Mutating an antibody Fv against a 4Fe-4S ferredoxin-type protein

The target, a 4Fe-4S ferredoxin-type domain-containing protein from Pseudomonadota: MPQIDRNRCEGKDDCVRVCPYQVFEVRRMDAEDFSELSFKGKVKAVLHGRMTAYTPAADACRACGLCVTACPEDAIRLVKNPARQAQPAATE

The starting Fv: VH: EVQLVQSGAEVKKPGESLKISCKGSGYNLIELQIGWVRQMPGKGLEWMGVILVSGSLTRYSPSFQGQVTISADKSISTAYLQWSSLKASDTAMYYCARYQYTEYSDYYYAIIDVWGKGTTVTVSS VL: QSVLTQPPSASGTPGQRVTISCSGSSSKFEGYVVYWYQQLPGTAPKLFIYRNNERPSGVPDRFSGSKSGTSASLAISGLRSEDEADYYCAADGPTNTPDVFGTGTKVTVL

Computed backbone of the complex, before any changes:
């Protein structure tokens, strides 16, 4: 699943546009997530309307990496989805 | 498996336009990411840029920004490299290559595991 | 664009060990994952090492990779005449994908 560095993410929609599995949503950052930003991260977030990327459909991610290449802020990396526990790919 | 088929060799004169192609085939073509790499005669490999074929999003090396156009036609899983006006210094081998994400430890990482055979471009008067 | 520096050439006799270095700027290079490609004359590059030290299937185990904070190395033990080729390191760059290549090293088997 994608893991987003919220200190780097500027709430651009490149990840939404390129993801063929509709994993991402760009919206206003939750108060808890904002509170956990660094000082520089908070300033940056305010300048971009506190917008960030979320992964409400993370289970649909196939780890193809399009979002990693597309992100201009280098805010995304791909991690194993703990809920899937690295299940065998049973796609046929 | 994914294969990359590049268009044939080109012999051109300075000032002519050119568009060369790289067609992907195989599984998961919706996820196709194609990089372009130049190799001038007797020289090393130079990364030119990458395109997300289905998303039509392109990123360029600073050295090639504004010098070439990278584009795609997702309906046929094909990427293109294009010059509006060739120079003699554009004489080179041009490879396309695919990025593939693979699992390692707790993360996924890109590799370039599939290369086209290359397209030779010769520009001379 | 960042450049990965390699020696222009290296040589050895059959059976010897040859090493090739790859270095970049200290701040960026320390965070990079390094790849190595072999290019035989007249052919496309072939992936020999990825993620600093892993070999794809079909690459002989006499090829090994390592990385420390300021440099990476490709080692060829038991050098053979078929190892005569150009070798390139590569690293992740601005796209977080392998988009920076080294200057290349020509390996000659004496």
């Amino acid at each position: 699943m994608p893991q987003i560095d919220r200190n780097r993410c500027e709430g651009k929609d490149d990840c939404v546009r390129v993801c063929p599995y509709q994993v991402f949503e760009v919206r206003r950052m939750d108060a808890e997530d904002f509170s956990e930003l660094s000082f520089k991260g908070k300033v940056k977030a305010v300048l971009h309307g506190r917008m960030t990327a979320y992964t409400p459909a993370a289970d649909a991610c196939r780890a193809c990496g399009l979002c990693v290449t597309a992100c201009p802020e280098d805010a995304i990396r791909l991690v194993k989805n703990p809920a899937r526990q690295a299940q065998p790919a049973a796609t046929e | 498996e994914v294969q990359l088929v590049q268009s044939g060799a080109e012999v051109k004169k300075p000032g002519e336009s050119l568009k060369i192609s790289c067609k992907g085939s195989g599984y998961n073509l919706i996820e196709l990411q194609i990089g372009w790499v130049r190799q001038m005669p007797g020289k090393g490999l130079e990364w030119m840029g990458v395109i997300l074929v289905s998303g039509s999003l392109t990123r360029y090396s600073p050295s090639f920004q504004g010098q070439v156009t990278i584009s795609a036609d997702k309906s046929i899983s094909t990427a293109y490299l294009q010059w509006s006006s060739l120079k003699a210094s554009d004489t080179a081998m041009y490879y396309c290559a695919r990025y593939q994400y693979t699992e390692y430890s707790d993360y996924y990482y890109a590799i370039i595991d599939v290369w086209g055979k290359g397209t030779t471009v010769t520009v001379s008067s | 664009q960042s450049v990965l520096t390699q020696p222009p050439s290296a040589s050895g006799t059959p059976g010897q060990r040859v090493t090739i270095s790859c270095s970049g700027s200290s701040s960026k290079f320390e965070g990079y994952v390094v790849y190595w490609y072999q290019q035989l004359p007249g052919t496309a590059p072939k992936l020999f090492i990825y993620r600093n030290n892993e070999r794809p299937s079909g690459v002989p185990d006499r090829f090994s990779g390592s990385k420390s904070g300021t440099s990476a190395s490709l080692a060829i033990s038991g050098l053979r005449s078929e190892d005569e080729a150009d070798y390139y390191c590569a690293a992740d760059g601005p796209t977080n994908t392998p988009d920076v290549f080294g200057t290349g090293t020509k390996v000659t088997v004496l």

Residues are numbered sequentially along each chain; antibody residues carry VH or VL, and all others belong to the target. At the start, CDR-H1 and CDR-H2 covered target residues Asp14, Val18, Pro20, Tyr21 and much of the stretch from Arg62 to Ala70. CDR-H3 reached from that stretch to the strand containing Arg77, Leu78 and Val79, and on to Lys80, while CDR-L3 touched Asp74.

Each trial was compared with its parent, the best design up to that point. All structures and changes in binding were computed, and none was confirmed by measurement.

1. With VH D106G and Y108K, the Fv was predicted to bind far less readily. In the parent, VH Tyr108 lay against Ala63, Leu78, Val79 and Lys80, and the backbones of VH Asp106 and Tyr108 hydrogen-bonded to those of Lys80 and Leu78, respectively. The variant could not be placed reliably. A charge on a largely nonpolar patch and a flexible glycine could both have hurt.

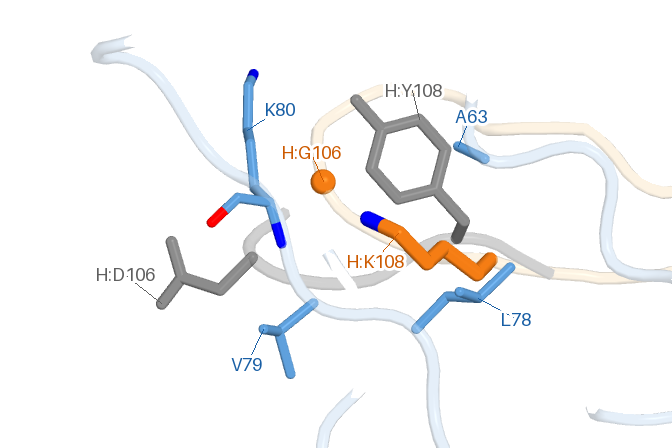
VH Y108K and D106G near target Ala63, Leu78, Val79 and Lys80, with old side chains gray, new ones orange and target residues blue. Each close-up shows one of several predicted models, with close polar atoms joined by dashes; a bond that most other predictions lack is treated as absent in the text.

2. For VH Q33H with Y108M, the computed verdict was strongly destabilizing for binding. VH Gln33 had hydrogen-bonded to Thr69 and the backbone of Cys64 and Gly65, an arrangement a rigid histidine might not reproduce. Methionine was hydrophobic but lacked tyrosine's flat face. No trustworthy pose emerged to help separate these effects.

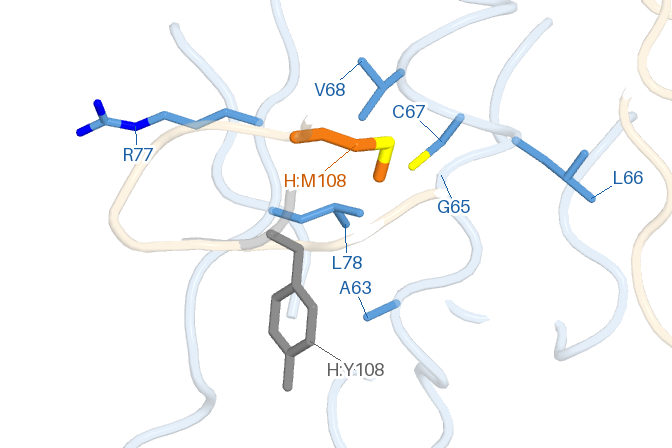
VH Y108M, laid onto the parent's pose, near target Ala63, Val68, Arg77 and Leu78.

3. VH R59K with E103Y made predicted binding stronger. VH Lys59 kept arginine's hydrogen bond to the Thr69 backbone, added one to the Cys71 backbone and touched Ala70. VH Tyr103 still rested against Lys80, without glutamate's salt bridge, and VH Asp106 lost its backbone bond to Lys80. Lysine's compact tip may have suited the loop's backbone oxygens, though either mutation could have supplied the gain. Both were carried forward.

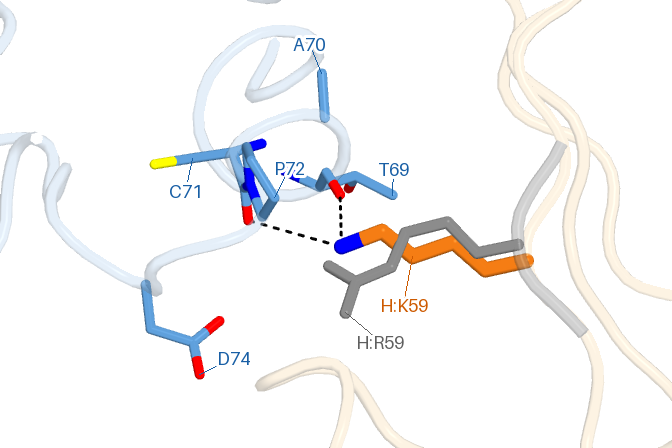
VH R59K beside target Thr69, Ala70, Cys71 and Asp74.

4. Here VH Q33N and Y103D were examined, and modelled binding was greatly diminished. With the pose uncertain, the new contacts were unknown. Asparagine, one carbon shorter than glutamine, may have fallen short of Cys64, Gly65 and Thr69, while aspartate removed the ring lying against Lys80.

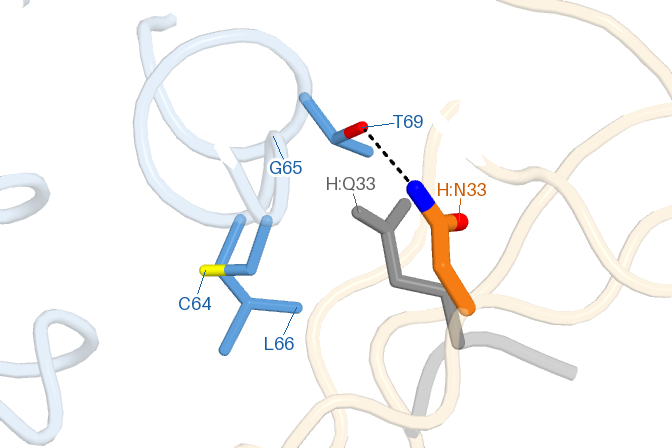
VH Q33N near target Cys64, Gly65, Leu66 and Thr69.

5. Computed for VH Y101F with Y108H was much weaker binding. VH Tyr101 had covered Cys64, Gly65, Val68 and Leu78 and hydrogen-bonded to Thr69, a bond phenylalanine could not make. Histidine offered a smaller, more polar ring to the patch around Leu78 and Val79. The variant found no dependable binding position, and this trial alone could not assign the loss.

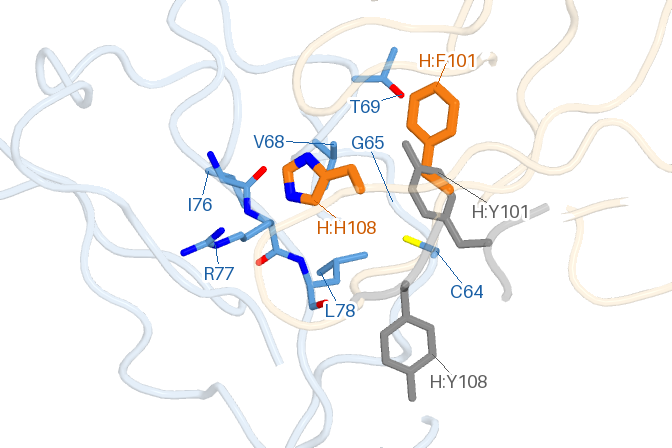
VH Y101F and Y108H, laid onto the parent's pose, near target Cys64, Gly65, Val68, Thr69 and Leu78.

6. Carrying VH L57K and Y101F, the Fv was expected to bind more readily. VH Leu57 had touched Val18 and Ala70; lysine kept Ala70 and formed a salt bridge with Asp14, a plausible source of the gain. VH Phe101 stayed on Cys64, Gly65 and Val68 but lost Leu78 and the Thr69 bond, and VL Asn96 lost its bond to Asp74. The tyrosine hydroxyl thus seemed dispensable, pointing to histidine as the problem in trial 5. Both mutations entered the parent.

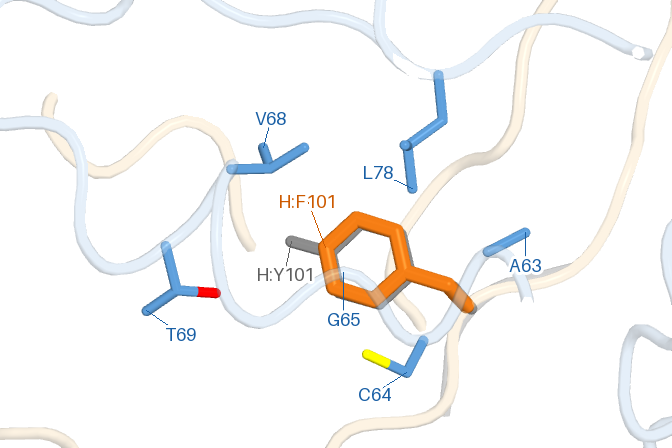
VH Y101F beside target Cys64, Gly65, Val68, Thr69 and Leu78.

7. VH F101W with Y108F was judged roughly neutral for predicted binding. VH Trp101 added contact with Leu78 and a hydrogen bond to the Cys64 backbone, while VH Gln33 lost its bond to Gly65. VH Phe108 reproduced tyrosine's contacts. Both positions appeared to tolerate another large aromatic residue, but the parent was retained.

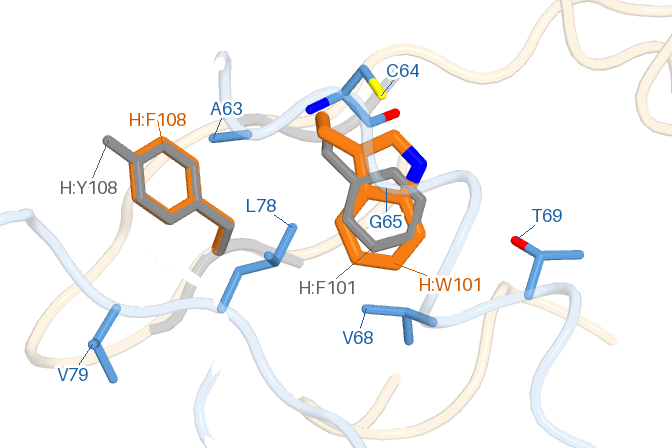
VH F101W and Y108F near target Ala63, Cys64, Gly65, Val68, Leu78 and Val79.

8. VH Y103F with Y108L made modelled binding much weaker. VH Leu108 kept Ala63 and the Leu78 contacts but no longer reached Val79 or Lys80. VH Phe103 spread from Lys80 onto Ala63 and Val79. VH Gln33 lost its Cys64 bond, while VH Asp106 and VL Asn96 regained their hydrogen bonds. The added contacts did not compensate, suggesting that VH position 108 needed a broad ring as well as hydrophobicity.

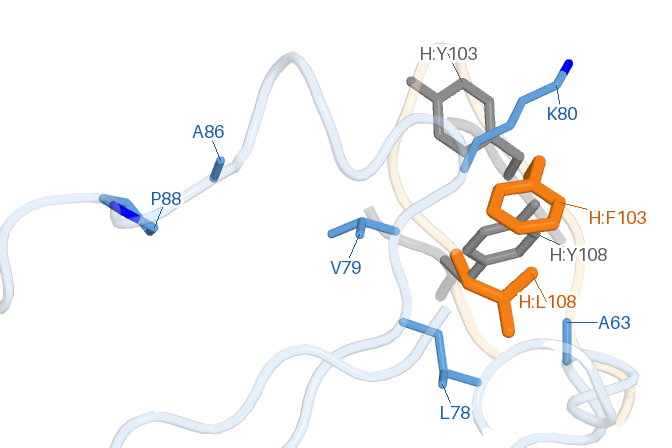
VH Y108L and Y103F near target Ala63, Leu78, Val79 and Lys80.

9. When VH I30V and VL P94L were examined, predicted binding was essentially unaffected. Valine touched Pro20 as isoleucine had. VL Leu94 reached Arg77, where proline had made no steady contact, and VL Asn96 gained hydrogen bonds to Cys71 and Asp74. The contacts did not explain why these additions brought no benefit, and neither mutation was kept.

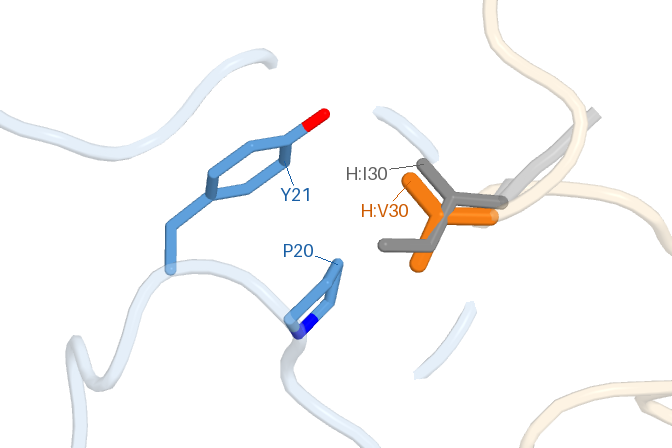
VH I30V beside target Pro20 and Tyr21.

10. The computation for VH F101L with Y103E gave far weaker binding. VH Leu101 retained Cys64 and Gly65 but lost Val68, perhaps because it covered less surface than a ring. VH Glu103 restored the original salt bridge with Lys80, yet that did not rescue the pair. An exposed salt bridge often yields little, since both charges are already well hydrated.

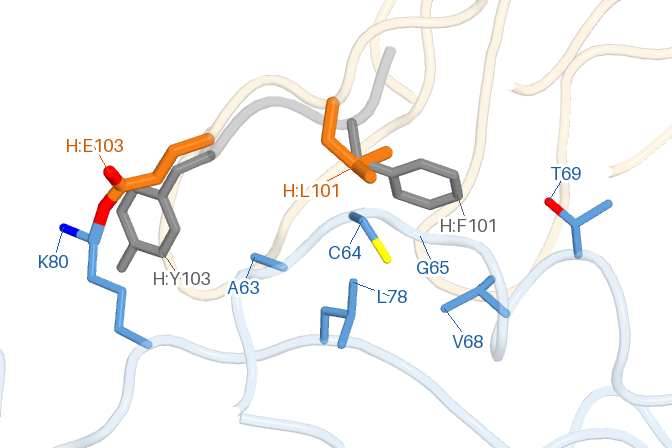
VH F101L and Y103E near target Cys64, Gly65, Val68 and Lys80.

11. Given VH D106W and Y108F, the Fv was predicted to bind less readily. VH Phe108 again matched tyrosine's contacts. VH Asp106 had only grazed Leu78 and Val79, and tryptophan merely brushed these and Lys80. The contacts offered no clear cause, although trial 7 made the bulky, largely unengaged tryptophan the likelier suspect.

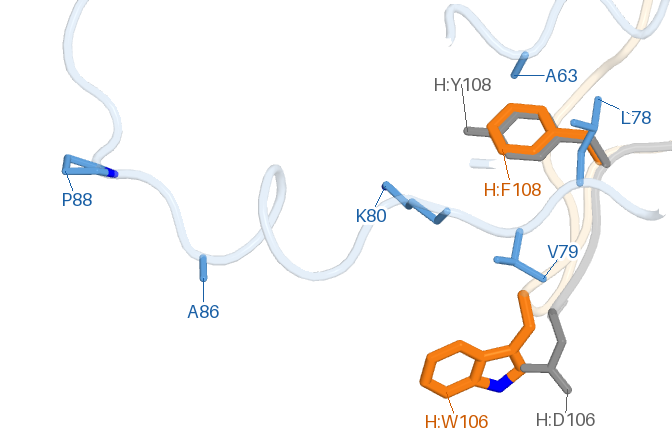
VH Y108F and D106W near target Ala63, Leu78, Val79 and Lys80.

12. For VH L52I with Y108E, the modelled effect on binding was severely destabilizing. VH Ile52 met Val18, Leu66, Thr69 and Ala70 just as leucine had. VH Glu108 kept the backbone bond to Leu78 but lost Val79 and Lys80, and VH Gln33 lost its Cys64 bond. A carboxylate beside Ala63 and Leu78 was probably a poor substitute for the ring.

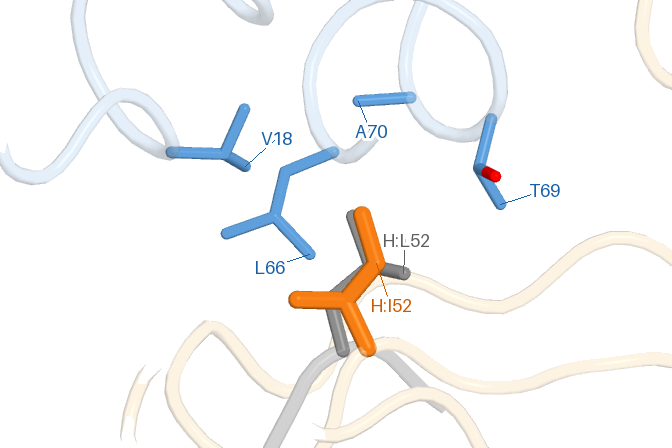
VH L52I among target Val18, Leu66, Thr69 and Ala70.

13. VH L52I with VL T95Y strengthened predicted binding. VL Thr95 had only skimmed the target, whereas tyrosine lay against Asp5, Arg8, Asp74, Ala75, Ile76 and Arg77 and hydrogen-bonded to Arg77. VL Pro94 also met Arg77, while VH Gln33 lost its Gly65 bond and settled against Thr69. Since VH Ile52 kept leucine's contacts, the gain probably came from tyrosine, whose ring and hydroxyl suited this mixed charged and nonpolar surface. Both mutations were carried forward.

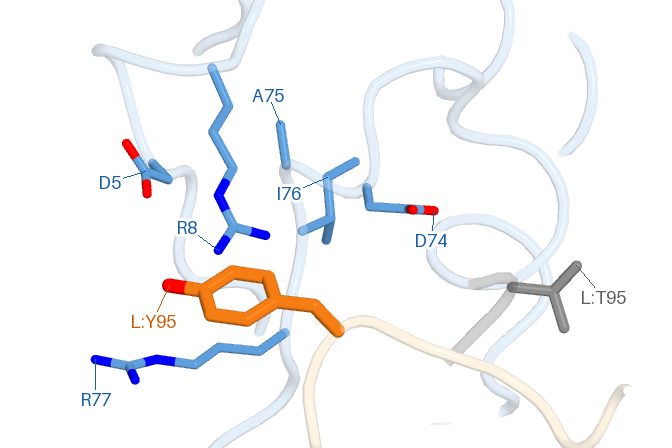
VL T95Y, with the old binder laid onto the new pose, near target Asp5, Arg8, Asp74, Ala75, Ile76 and Arg77.

14. Next came VH S54T and VL Y95I, which diminished computed binding. VH position 54 remained at the fringe of Leu66. VL Ile95 held only Asp74 and Arg77, without the hydrogen bond, and VL Pro94 lost Arg77. Isoleucine apparently could not span the surface that tyrosine had covered, and the parent stood.

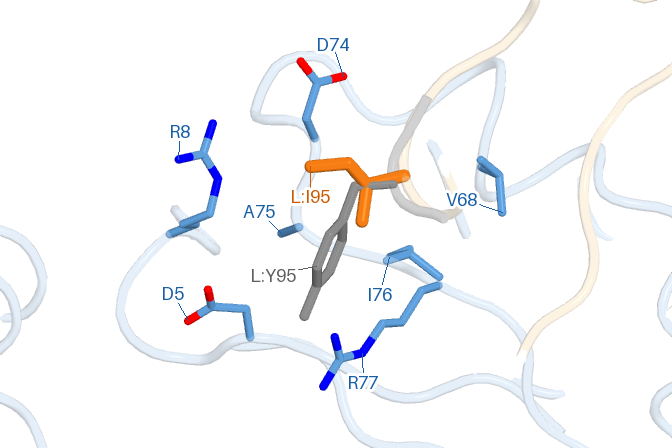
VL Y95I near target Asp5, Arg8, Asp74, Ile76 and Arg77.

15. Weaker binding was computed for VH Y107N with VL Y95T. Both tyrosines had rested against Arg77 and hydrogen-bonded to it, and VH Tyr107 had also covered Val79. Their small replacements made only glancing contact, and VH Tyr108 lost Lys80. Stripping both rings from Arg77 plausibly caused the decline, though their shares were unresolved.

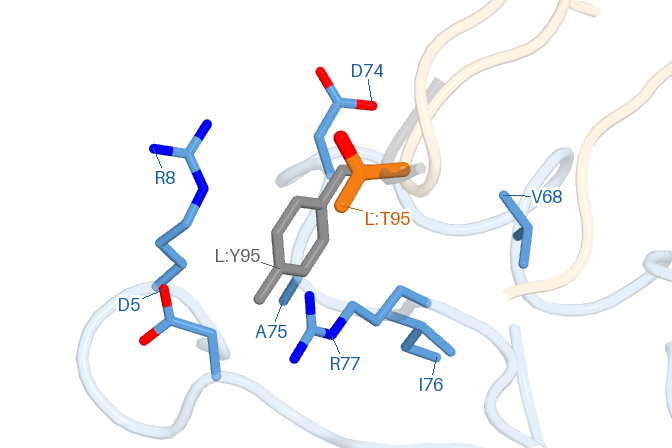
VL Y95T near target Val68, Asp74, Ile76 and Arg77.

The best design overall came from trial 13 and was predicted to bind far better than the start, with a confidently modelled interface. It carried VH L52I, L57K, R59K, Y101F and E103Y, plus VL T95Y.

Its sequence: VH: EVQLVQSGAEVKKPGESLKISCKGSGYNLIELQIGWVRQMPGKGLEWMGVIIVSGSKTKYSPSFQGQVTISADKSISTAYLQWSSLKASDTAMYYCARYQFTYYSDYYYAIIDVWGKGTTVTVSS VL: QSVLTQPPSASGTPGQRVTISCSGSSSKFEGYVVYWYQQLPGTAPKLFIYRNNERPSGVPDRFSGSKSGTSASLAISGLRSEDEADYYCAADGPYNTPDVFGTGTKVTVL

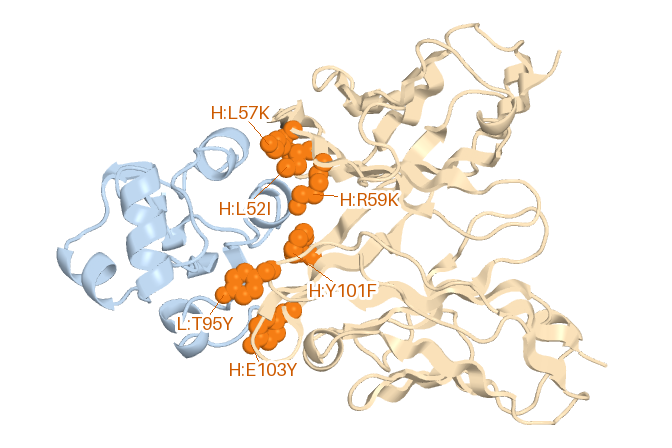
The final complex, with the target pale blue, the binder pale orange and side chains that differ from the start as orange spheres.

Because mutations came in pairs, each position's preference remained an inference. The predictions favored large aromatic residues at the core: tyrosine or phenylalanine at VH 108, over Ala63 and Leu78 to Lys80, and phenylalanine, tyrosine or tryptophan at VH 101, over Cys64, Gly65 and Val68. They also favored tyrosines at VL 95 and VH 107 around Arg77, and at VH 103 against Lys80.

Around this core, the models favored glutamine at VH 33 bonding to Thr69, and a branched hydrophobic residue at VH 52 against Val18 and Leu66. They favored lysine at VH 57 for Asp14, and at VH 59 for the Thr69 backbone and, in the final model, Asp74.

The predictions argued against charged, aliphatic or smaller polar replacements at VH 108, leucine at VH 101, histidine or asparagine at VH 33, acids at VH 103, glycine or tryptophan at VH 106, and shrinking the tyrosines beside Arg77.